# Recognition of a bacterial peptidase by a nanobody

The target is a peptidase, or possibly one domain of it, from the Bacteroidota/Chlorobiota group.

Target sequence: MIESIAHKGLRLLWEKNDASKLPSEQVEKIRRILSILNTAKTLDPLRMIPGYKLHSLSGDLKGFWSVWVTGNYRIYFRFEEGSVFDINYSDYH

Starting nanobody (VHH) sequence: EVQLVESGGGVVQPGRSLRLSCAASGFSVSDHIMHWVRQAPGKGLEWIGNINGMGFTNYNPSLKSLVTISRDDSTNTLYLQMNSLRAEDTAIYYCARGGQFRSRDRLKRLEYWGKGTLVTVSS

Folding the sequences together gives this model.
């Protein structure tokens, strides 16, 4: 279950169905990723989708997981016992 | 002005179903995370579940098989369907509008509350 969202554009989408702060061509994939995060009990559903490229992060983002959206854009988040925290969305370059 | 008005409460026999309504004014229910919460006599508040602007629902695990949350955007109304009611489901039922994600405590995220509707499950 999604417990917190750090990124404002993702919050607007999740709370208000307002996609205006997100790239329009990415919105449907972002919705799908958020749906999976909200219902997932483990990371296995994400891990089983090869195009999502699920992996753990290091350095300043240690404790975060990352999934690929498109290009250089990623959704990253913390996962703890079926709960998802601090969801963020960024261009890594 | 933000208003939430619950209705549909009353006395109902055990094993029956009941649908509660929450009429909202001053905002669109599709623009916010909307919640149902209940308080049984002499007990604390118990979060039932929510529905977000995308239409996704989450439920208290202890209640998930008994309740369904939905909304009708055209009438600006939130619903709580309750099935197989039991005496322990006797409570005042509130709808509430979620605020911004600032707290891990779901009840502390709720900024506007209705007055509640009483449901009494009794034979």
């Amino acid at each position: 279950m999604i417990e917190s969202i750090a990124h404002k554009g993702l919050r607007l989408l999740w709370e208000k169905n307002d996609a205006s702060k997100l790239p329009s061509e990415q919105v449907e994939k972002i919705r799908r990723i958020l749906s999976i995060l909200n219902t997932a009990k483990t990371l296995d559903p994400l891990r089983m989708i090869p195009g999502y490229k699920l992996h753990s992060l290091s350095g300043d983002l240690k404790g975060f997981w990352s999934v690929w959206v498109t290009g250089n854009y990623r959704i990253y988040f913390r996962f703890e016992e079926g709960s998802v925290f601090d969801i963020n969305y960024s261009d890594y370059h | 002005e933000v208003q939430l008005v619950e209705s549909g409460g009353g006395v109902v026999q055990p094993g029956r179903s009941l649908r509660l309504s929450c009429a909202a004014s001053g905002f669109s229910v599709s623009d916010h995370i909307m919640h149902w919460v209940r308080q049984a006599p002499g007990k604390g508040l118990e979060w039932i579940g929510n529905i977000n602007g995308m239409g996704f629902t989450n439920y208290n695990p202890s209640l998930k098989s008994l309740v369904t949350i939905s909304r009708d955007d055209s009438t600006n109304t939130l619903y709580l369907q309750m099935n197989s009611l039991r005496a322990e489901d006797t409570a005042i039922y509130y709808c509430a509008r979620g605020g911004q994600f600032r707290s891990r405590d779901r009840l502390k995220r709720l900024e506007y509350w209705g007055k509640g509707t009483l449901v009494t499950v009794s034979s």

The site on the target includes a helix bearing Trp14 and Glu15, the N-terminal loop with Met1 and Glu3, and outlying residues such as Asn38 and Phe85. Numbering is sequential along each chain and follows no antibody scheme. All structures and binding outcomes here are computed predictions, not measurements. Each design places substitutions in the best nanobody so far.

## 1. Positions 31 and 33

In CDR1, aspartate 31 changes to glutamate and isoleucine 33 to histidine. Asp31 grazes target Glu15 and Lys16, while Ile33 rests against that glutamate. Predicted target engagement falls, and the starting design stays. The variant has no reliable pose, so neither substitution can be singled out.

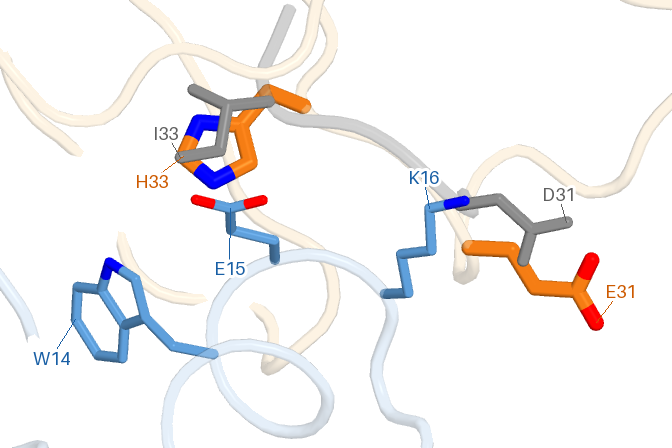
Aspartate 31 to glutamate and isoleucine 33 to histidine near target Trp14, Glu15 and Lys16, with old side chains gray, new ones orange and target residues blue. Each close-up shows one of several predicted models, with close polar atoms joined by dashes; the discussion ignores those that don't recur across predictions.

## 2. Position 56

Phenylalanine 56, which lies against target Trp14 and Ser35, changes to isoleucine. This CDR2 substitution is predicted to favor complex formation and is carried forward. Ile56 retains only the tryptophan contact, suggesting that a smaller, branched hydrophobic group fits this surface better.

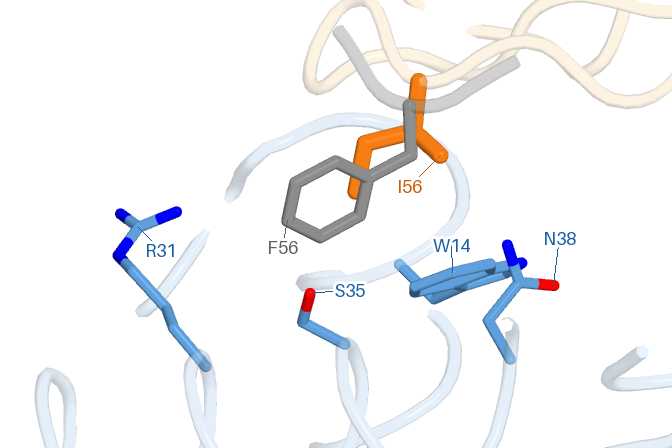
Phenylalanine 56 to isoleucine near target Trp14, Arg31, Ser35 and Asn38.

## 3. Positions 101 and 109

In CDR3, phenylalanine 101 changes to glycine and arginine 109 to lysine. Phe101 now only brushes target Ser4; Arg109 meets target Glu3 through packing, a salt bridge and a hydrogen bond to its backbone. The pair appears favorable to predicted binding, and both are kept. Lys109 preserves both polar interactions, while Gly101 makes little contact. Shedding an underused ring may help, but the two effects are not separated.

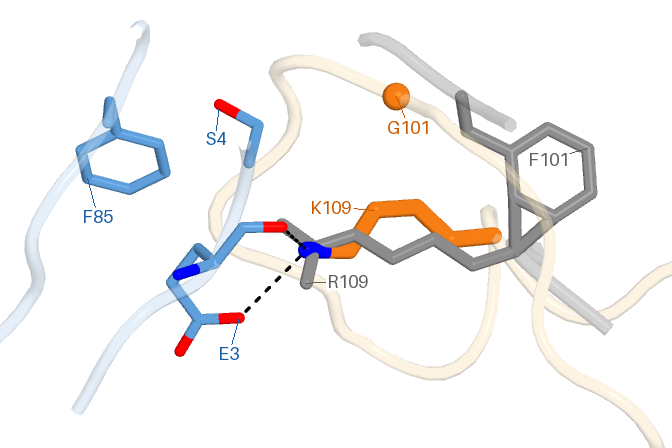
Phenylalanine 101 to glycine and arginine 109 to lysine near target Glu3, Ser4 and Phe85.

## 4. Positions 32 and 56

Histidine 32 changes to tyrosine and isoleucine 56 back to phenylalanine. His32 skims target Glu15, and Ile56 contacts target Trp14. Modelled engagement is reduced, and neither is kept. Tyr32 remains peripheral, while Phe56 regains target Ser35. Design 2 suggests that the phenylalanine accounts for at least part of the loss.

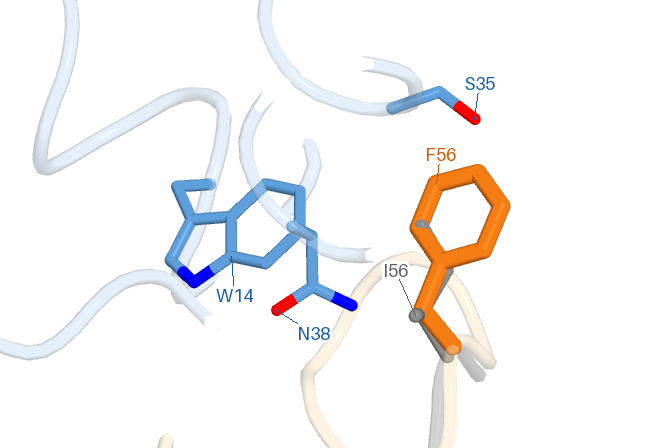
Isoleucine 56 to phenylalanine near target Trp14, Ser35 and Asn38.

## 5. Position 58

Asparagine 58, which touches target Met1 and hydrogen-bonds to target Asn38, changes to leucine. This is predicted to strongly disfavor complex formation, so Asn58 stays. No dependable pose emerges. Leucine is similar in size, but its side chain cannot hydrogen-bond, which points to the amide as the important feature.

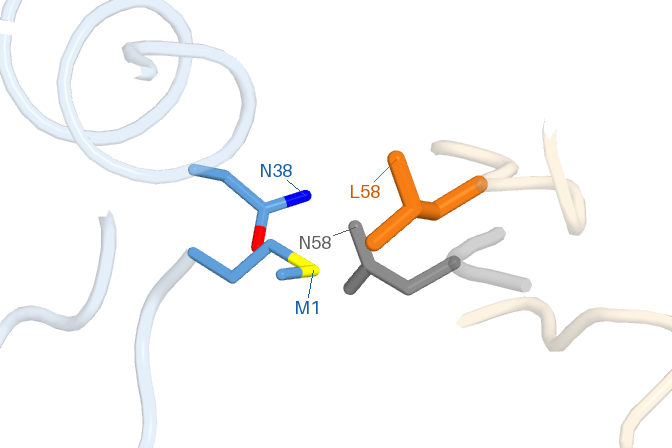
Asparagine 58 to leucine near target Met1 and Asn38.

## 6. Positions 53 and 106

Glycine 53 changes to tryptophan and arginine 106 to histidine. Gly53 shares a backbone hydrogen bond with target Glu15; Arg106 lies against target Met1 and Glu3, forming a salt bridge with the latter. The pair is highly unfavorable to predicted binding and is dropped. The nanobody cannot be placed with confidence. Crowding of the close backbone contact, loss of the positive charge, or both could be responsible.

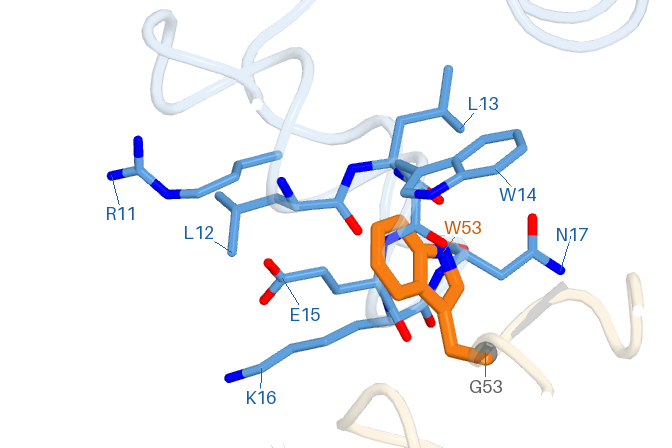
Glycine 53 to tryptophan, laid onto the earlier pose, near target residues Arg11 through Asn17.

## 7. Position 54

Methionine 54, nestled against target Trp14 and Asn17, changes to histidine. Computed engagement drops sharply, and Met54 stays. There is no reliable pose, but a rigid, polar ring plausibly cannot follow this surface as a flexible, nonpolar chain does.

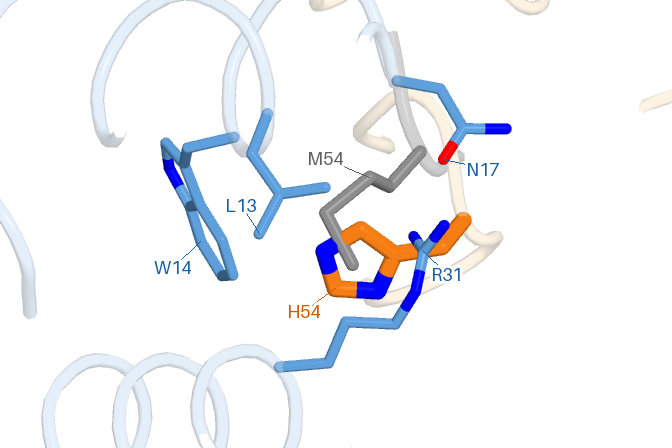
Methionine 54 to histidine near target Leu13, Trp14, Asn17 and Arg31.

## 8. Positions 33 and 102

Isoleucine 33 changes to asparagine and arginine 102 to histidine. Ile33 rests on target Glu15; Arg102 pairs with target Asp86 but sits near the like charge of target Arg78. Relative to the best design so far, the pair is predicted to favor complex formation, and both are adopted.

Asn33 keeps the contact with target Glu15 and adds two hydrogen bonds to it, one between backbones. His102 lies against target Ile5, Ala6 and Arg11. Elsewhere in the nanobody, Gln100 gains a backbone hydrogen bond to target Arg11, Arg104 switches its salt bridge from target Glu80 to Asp86, and Asp31 and Arg106 lose some packing. A polar partner for the target's Glu15 is an attractive explanation, although this design alone cannot assign credit.

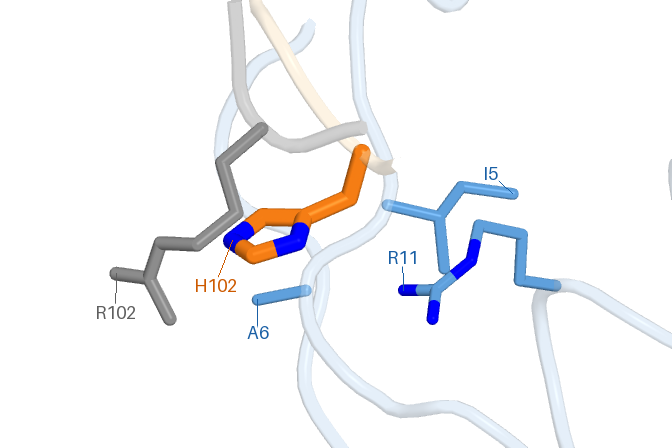
Arginine 102 to histidine near target Ile5, Ala6 and Arg11, with the old binder laid onto the new pose.

## 9. Positions 104 and 106

Arginine 104 changes to asparagine and arginine 106 to isoleucine. The arginines form salt bridges with target Asp86 and Glu3, respectively, and Arg104 also touches target Phe85. The combination is unfavorable to modelled binding and is set aside. Asn104 keeps the ring contact and hydrogen-bonds to target Ser4, while Ile106 hardly reaches the target. One new hydrogen bond probably cannot repay two lost salt bridges.

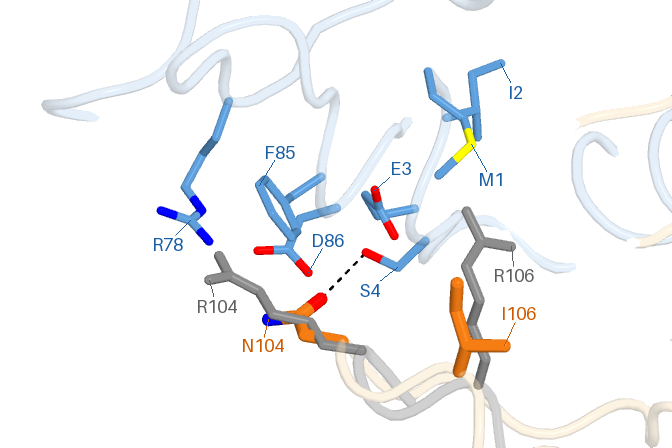
Arginine 104 to asparagine and arginine 106 to isoleucine near target Met1, Glu3, Ser4, Phe85 and Asp86.

## 10. Positions 54 and 104

Methionine 54 changes to aspartate and arginine 104 to tyrosine. Met54 now contacts target Leu13, Trp14, Asn17 and Arg31; Arg104 engages target Phe85 and Asp86. Predicted engagement is greatly reduced, and neither is kept. No trustworthy pose results. Burying a short, charged side chain at 54 is probably costly, consistent with design 7, though removing the salt bridge may also matter.

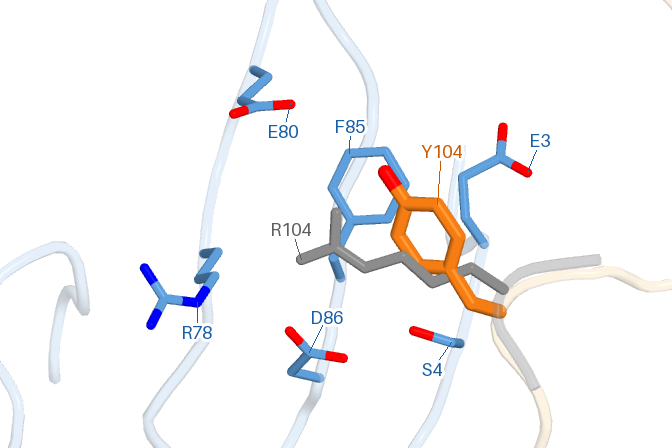
Arginine 104 to tyrosine, laid onto the earlier pose, near target Glu3, Arg78, Phe85 and Asp86.

## 11. Position 100

Glutamine 100, which makes a backbone hydrogen bond to target Arg11, changes to phenylalanine. Complex formation is predicted to be about the same, and Gln100 stays. The ring lies against target Lys8, Arg11, Leu12 and Lys16, but the hydrogen bond disappears. Gain and loss may roughly cancel.

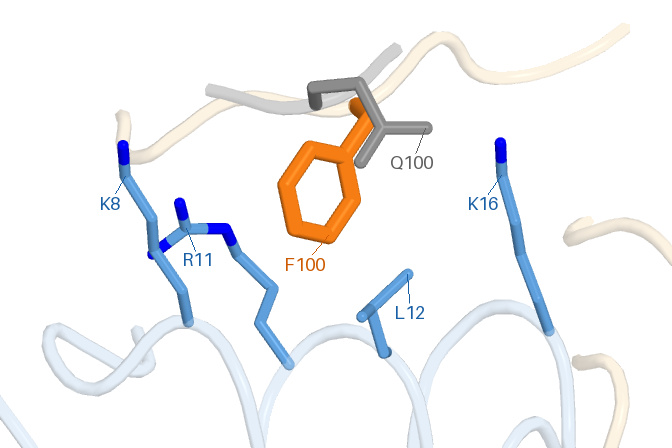
Glutamine 100 to phenylalanine near target Lys8, Arg11, Leu12 and Lys16.

## 12. Position 102

Histidine 102, in contact with target Ile5, Ala6 and Arg11, changes back to arginine. This appears favorable to computed binding and is carried forward. Arg102 lies against target Ala6 and Arg11 despite the latter's like charge, so the contacts do not explain the gain. The nanobody now differs from the parent of design 8 only by Asn33, which isolates that substitution as a predicted improvement.

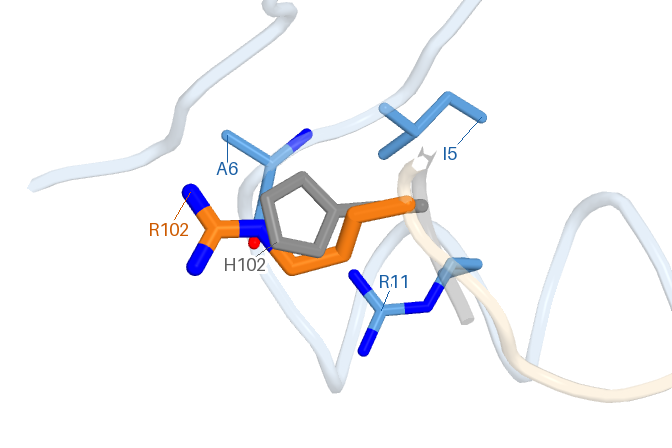
Histidine 102 to arginine near target Ile5, Ala6 and Arg11.

## 13. Position 100

Glutamine 100, with its backbone hydrogen bond to target Arg11, changes to tyrosine. Modelled engagement declines, and Gln100 stays. Tyr100 keeps that bond, touches target Leu12 and Lys16, and hydrogen-bonds to the lysine. However, binder Lys109 loses its bond to the backbone of target Glu3, so local gains may come at a cost elsewhere in the loop.

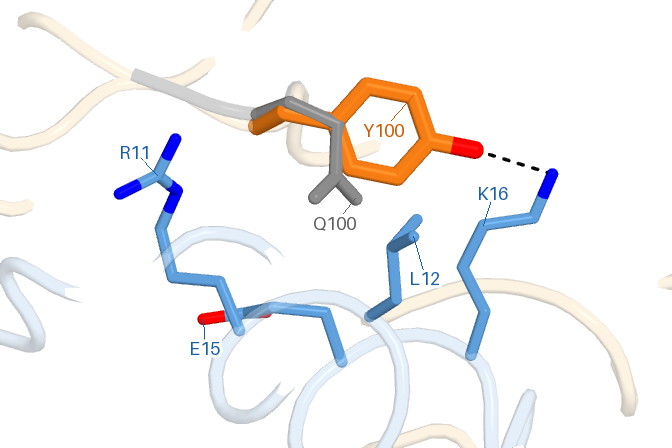
Glutamine 100 to tyrosine near target Arg11, Leu12, Glu15 and Lys16.

## 14. Position 101

Glycine 101, at the fringe of target Arg11, changes to aspartate. Predicted complex formation is essentially unaffected, and Gly101 stays. Asp101 forms no salt bridge with that arginine, while binder Arg104 trades target Asp86 for Glu3. Exchanging one acidic partner for another may leave the balance even.

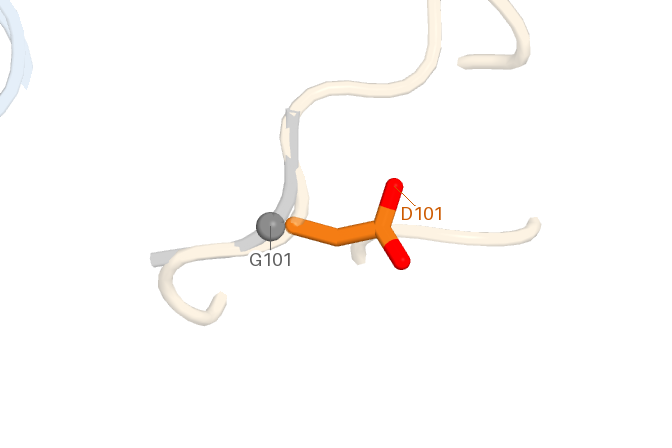
Glycine 101 to aspartate, with no target residue close enough to be drawn.

## 15. Positions 52 and 53

Asparagine 52 changes to serine and glycine 53 to valine. Asn52 rests on target Trp14 and hydrogen-bonds to its backbone; Gly53 bonds to the backbone of target Glu15. The pair is strongly unfavorable to predicted binding and is discarded. As in design 6, a variant with a side chain at 53 has no reliable pose. Crowding is plausible, but serine may also be too short to replace Asn52.

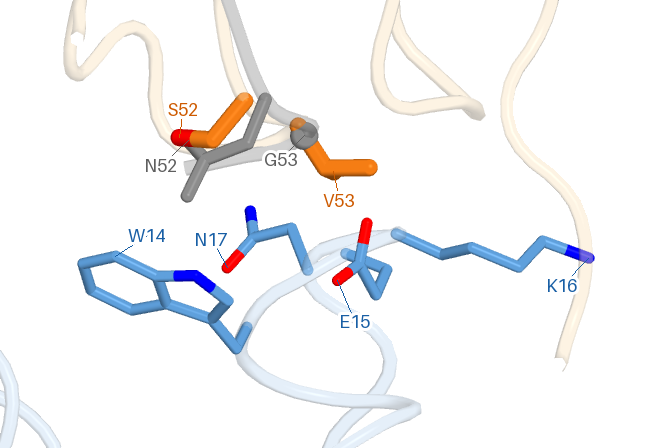
Asparagine 52 to serine and glycine 53 to valine, laid onto the earlier pose, near target Trp14 through Asn17.

## 16. Position 101

Glycine 101, which just reaches target Arg11, changes to proline. Computed engagement falls steeply, so glycine remains. Pro101 grazes target Glu3 and Ser4, while its neighbors lose their hold: Gln100 on target Arg11, and Arg102 on target Ala6 and Arg11. Since aspartate is tolerated here, proline's constrained backbone is a likelier cause than the mere presence of a side chain.

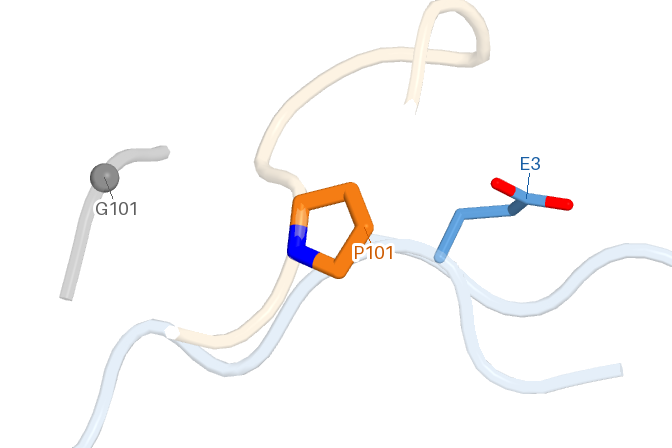
Glycine 101 to proline near target Glu3, with the old binder laid onto the new pose.

## 17. Position 32

Histidine 32, in slight contact with target Glu15 and Lys16, changes to tyrosine, this time alone. This is predicted to disfavor complex formation, and His32 stays. Tyr32 settles against target Lys16 and binder Gln100 against target Leu12, added contacts that leave the decline unexplained.

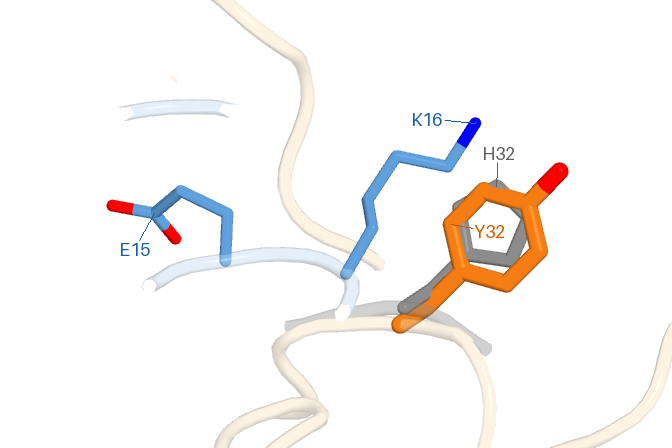
Histidine 32 to tyrosine near target Glu15 and Lys16.

## 18. Positions 33 and 109

Asparagine 33 and lysine 109 each change to leucine. Asn33 hydrogen-bonds to target Glu15, and Lys109 to the backbone of target Glu3. The pair is very unfavorable to modelled binding and is not kept. No dependable pose emerges. The loss of polar side chains at two separate anchors is the likely cause, with the share of each unknown.

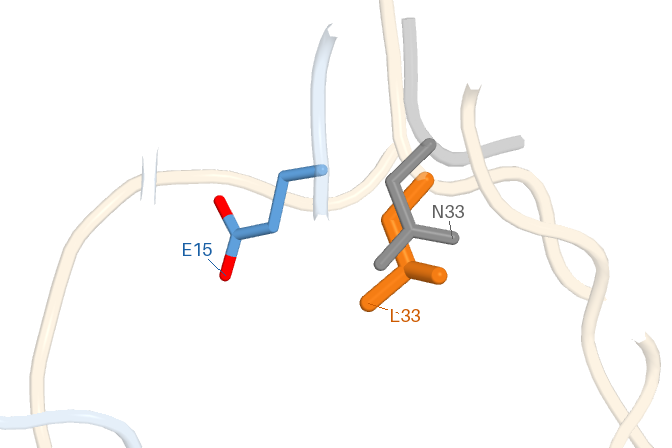
Asparagine 33 to leucine near target Glu15.

## What the target wants from a binder

The best overall is design 12, which has a confidently modelled interface and far better predicted binding than the start. It carries isoleucine 33 to asparagine, phenylalanine 56 to isoleucine, phenylalanine 101 to glycine and arginine 109 to lysine.

Final sequence: EVQLVESGGGVVQPGRSLRLSCAASGFSVSDHNMHWVRQAPGKGLEWIGNINGMGITNYNPSLKSLVTISRDDSTNTLYLQMNSLRAEDTAIYYCARGGQGRSRDRLKKLEYWGKGTLVTVSS

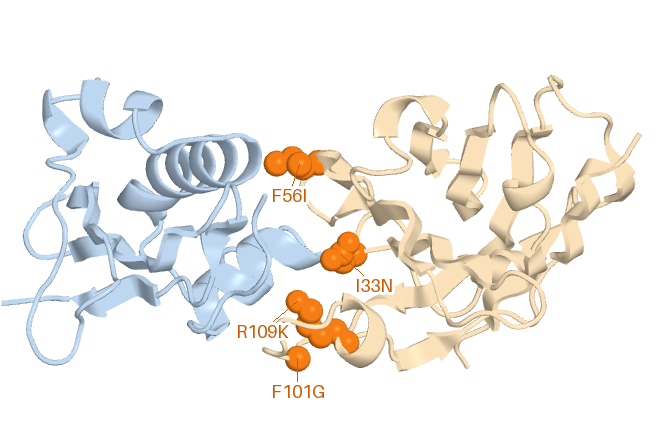
The whole final complex, with the target pale blue, the binder pale orange and side chains that differ from the start as orange spheres.

Around target Trp14 and Glu15, the predictions favor close hydrogen bonding from binder Asn33, Asn52 and Gly53, flanked by flexible, nonpolar Met54 and compact Ile56. They also favor an amide at binder position 58, facing target Asn38.

In CDR3, they favor positive side chains at 104, 106 and 109, facing target Asp86 and Glu3, although these positions are only varied in pairs of substitutions. Arginine is preferred to histidine at 102. Glycine or aspartate serves at 101, where the loop apparently needs freedom to hold Gln100 and Arg102 against target Arg11.

The predictions argue against polar or charged residues at 54, leucine at 58, proline at 101 and probably any bulk at 53. Aromatic substitutions at 32, 56 and 100 add contacts without improving predicted binding, so matching the target's polar groups appears to matter more than covering extra surface.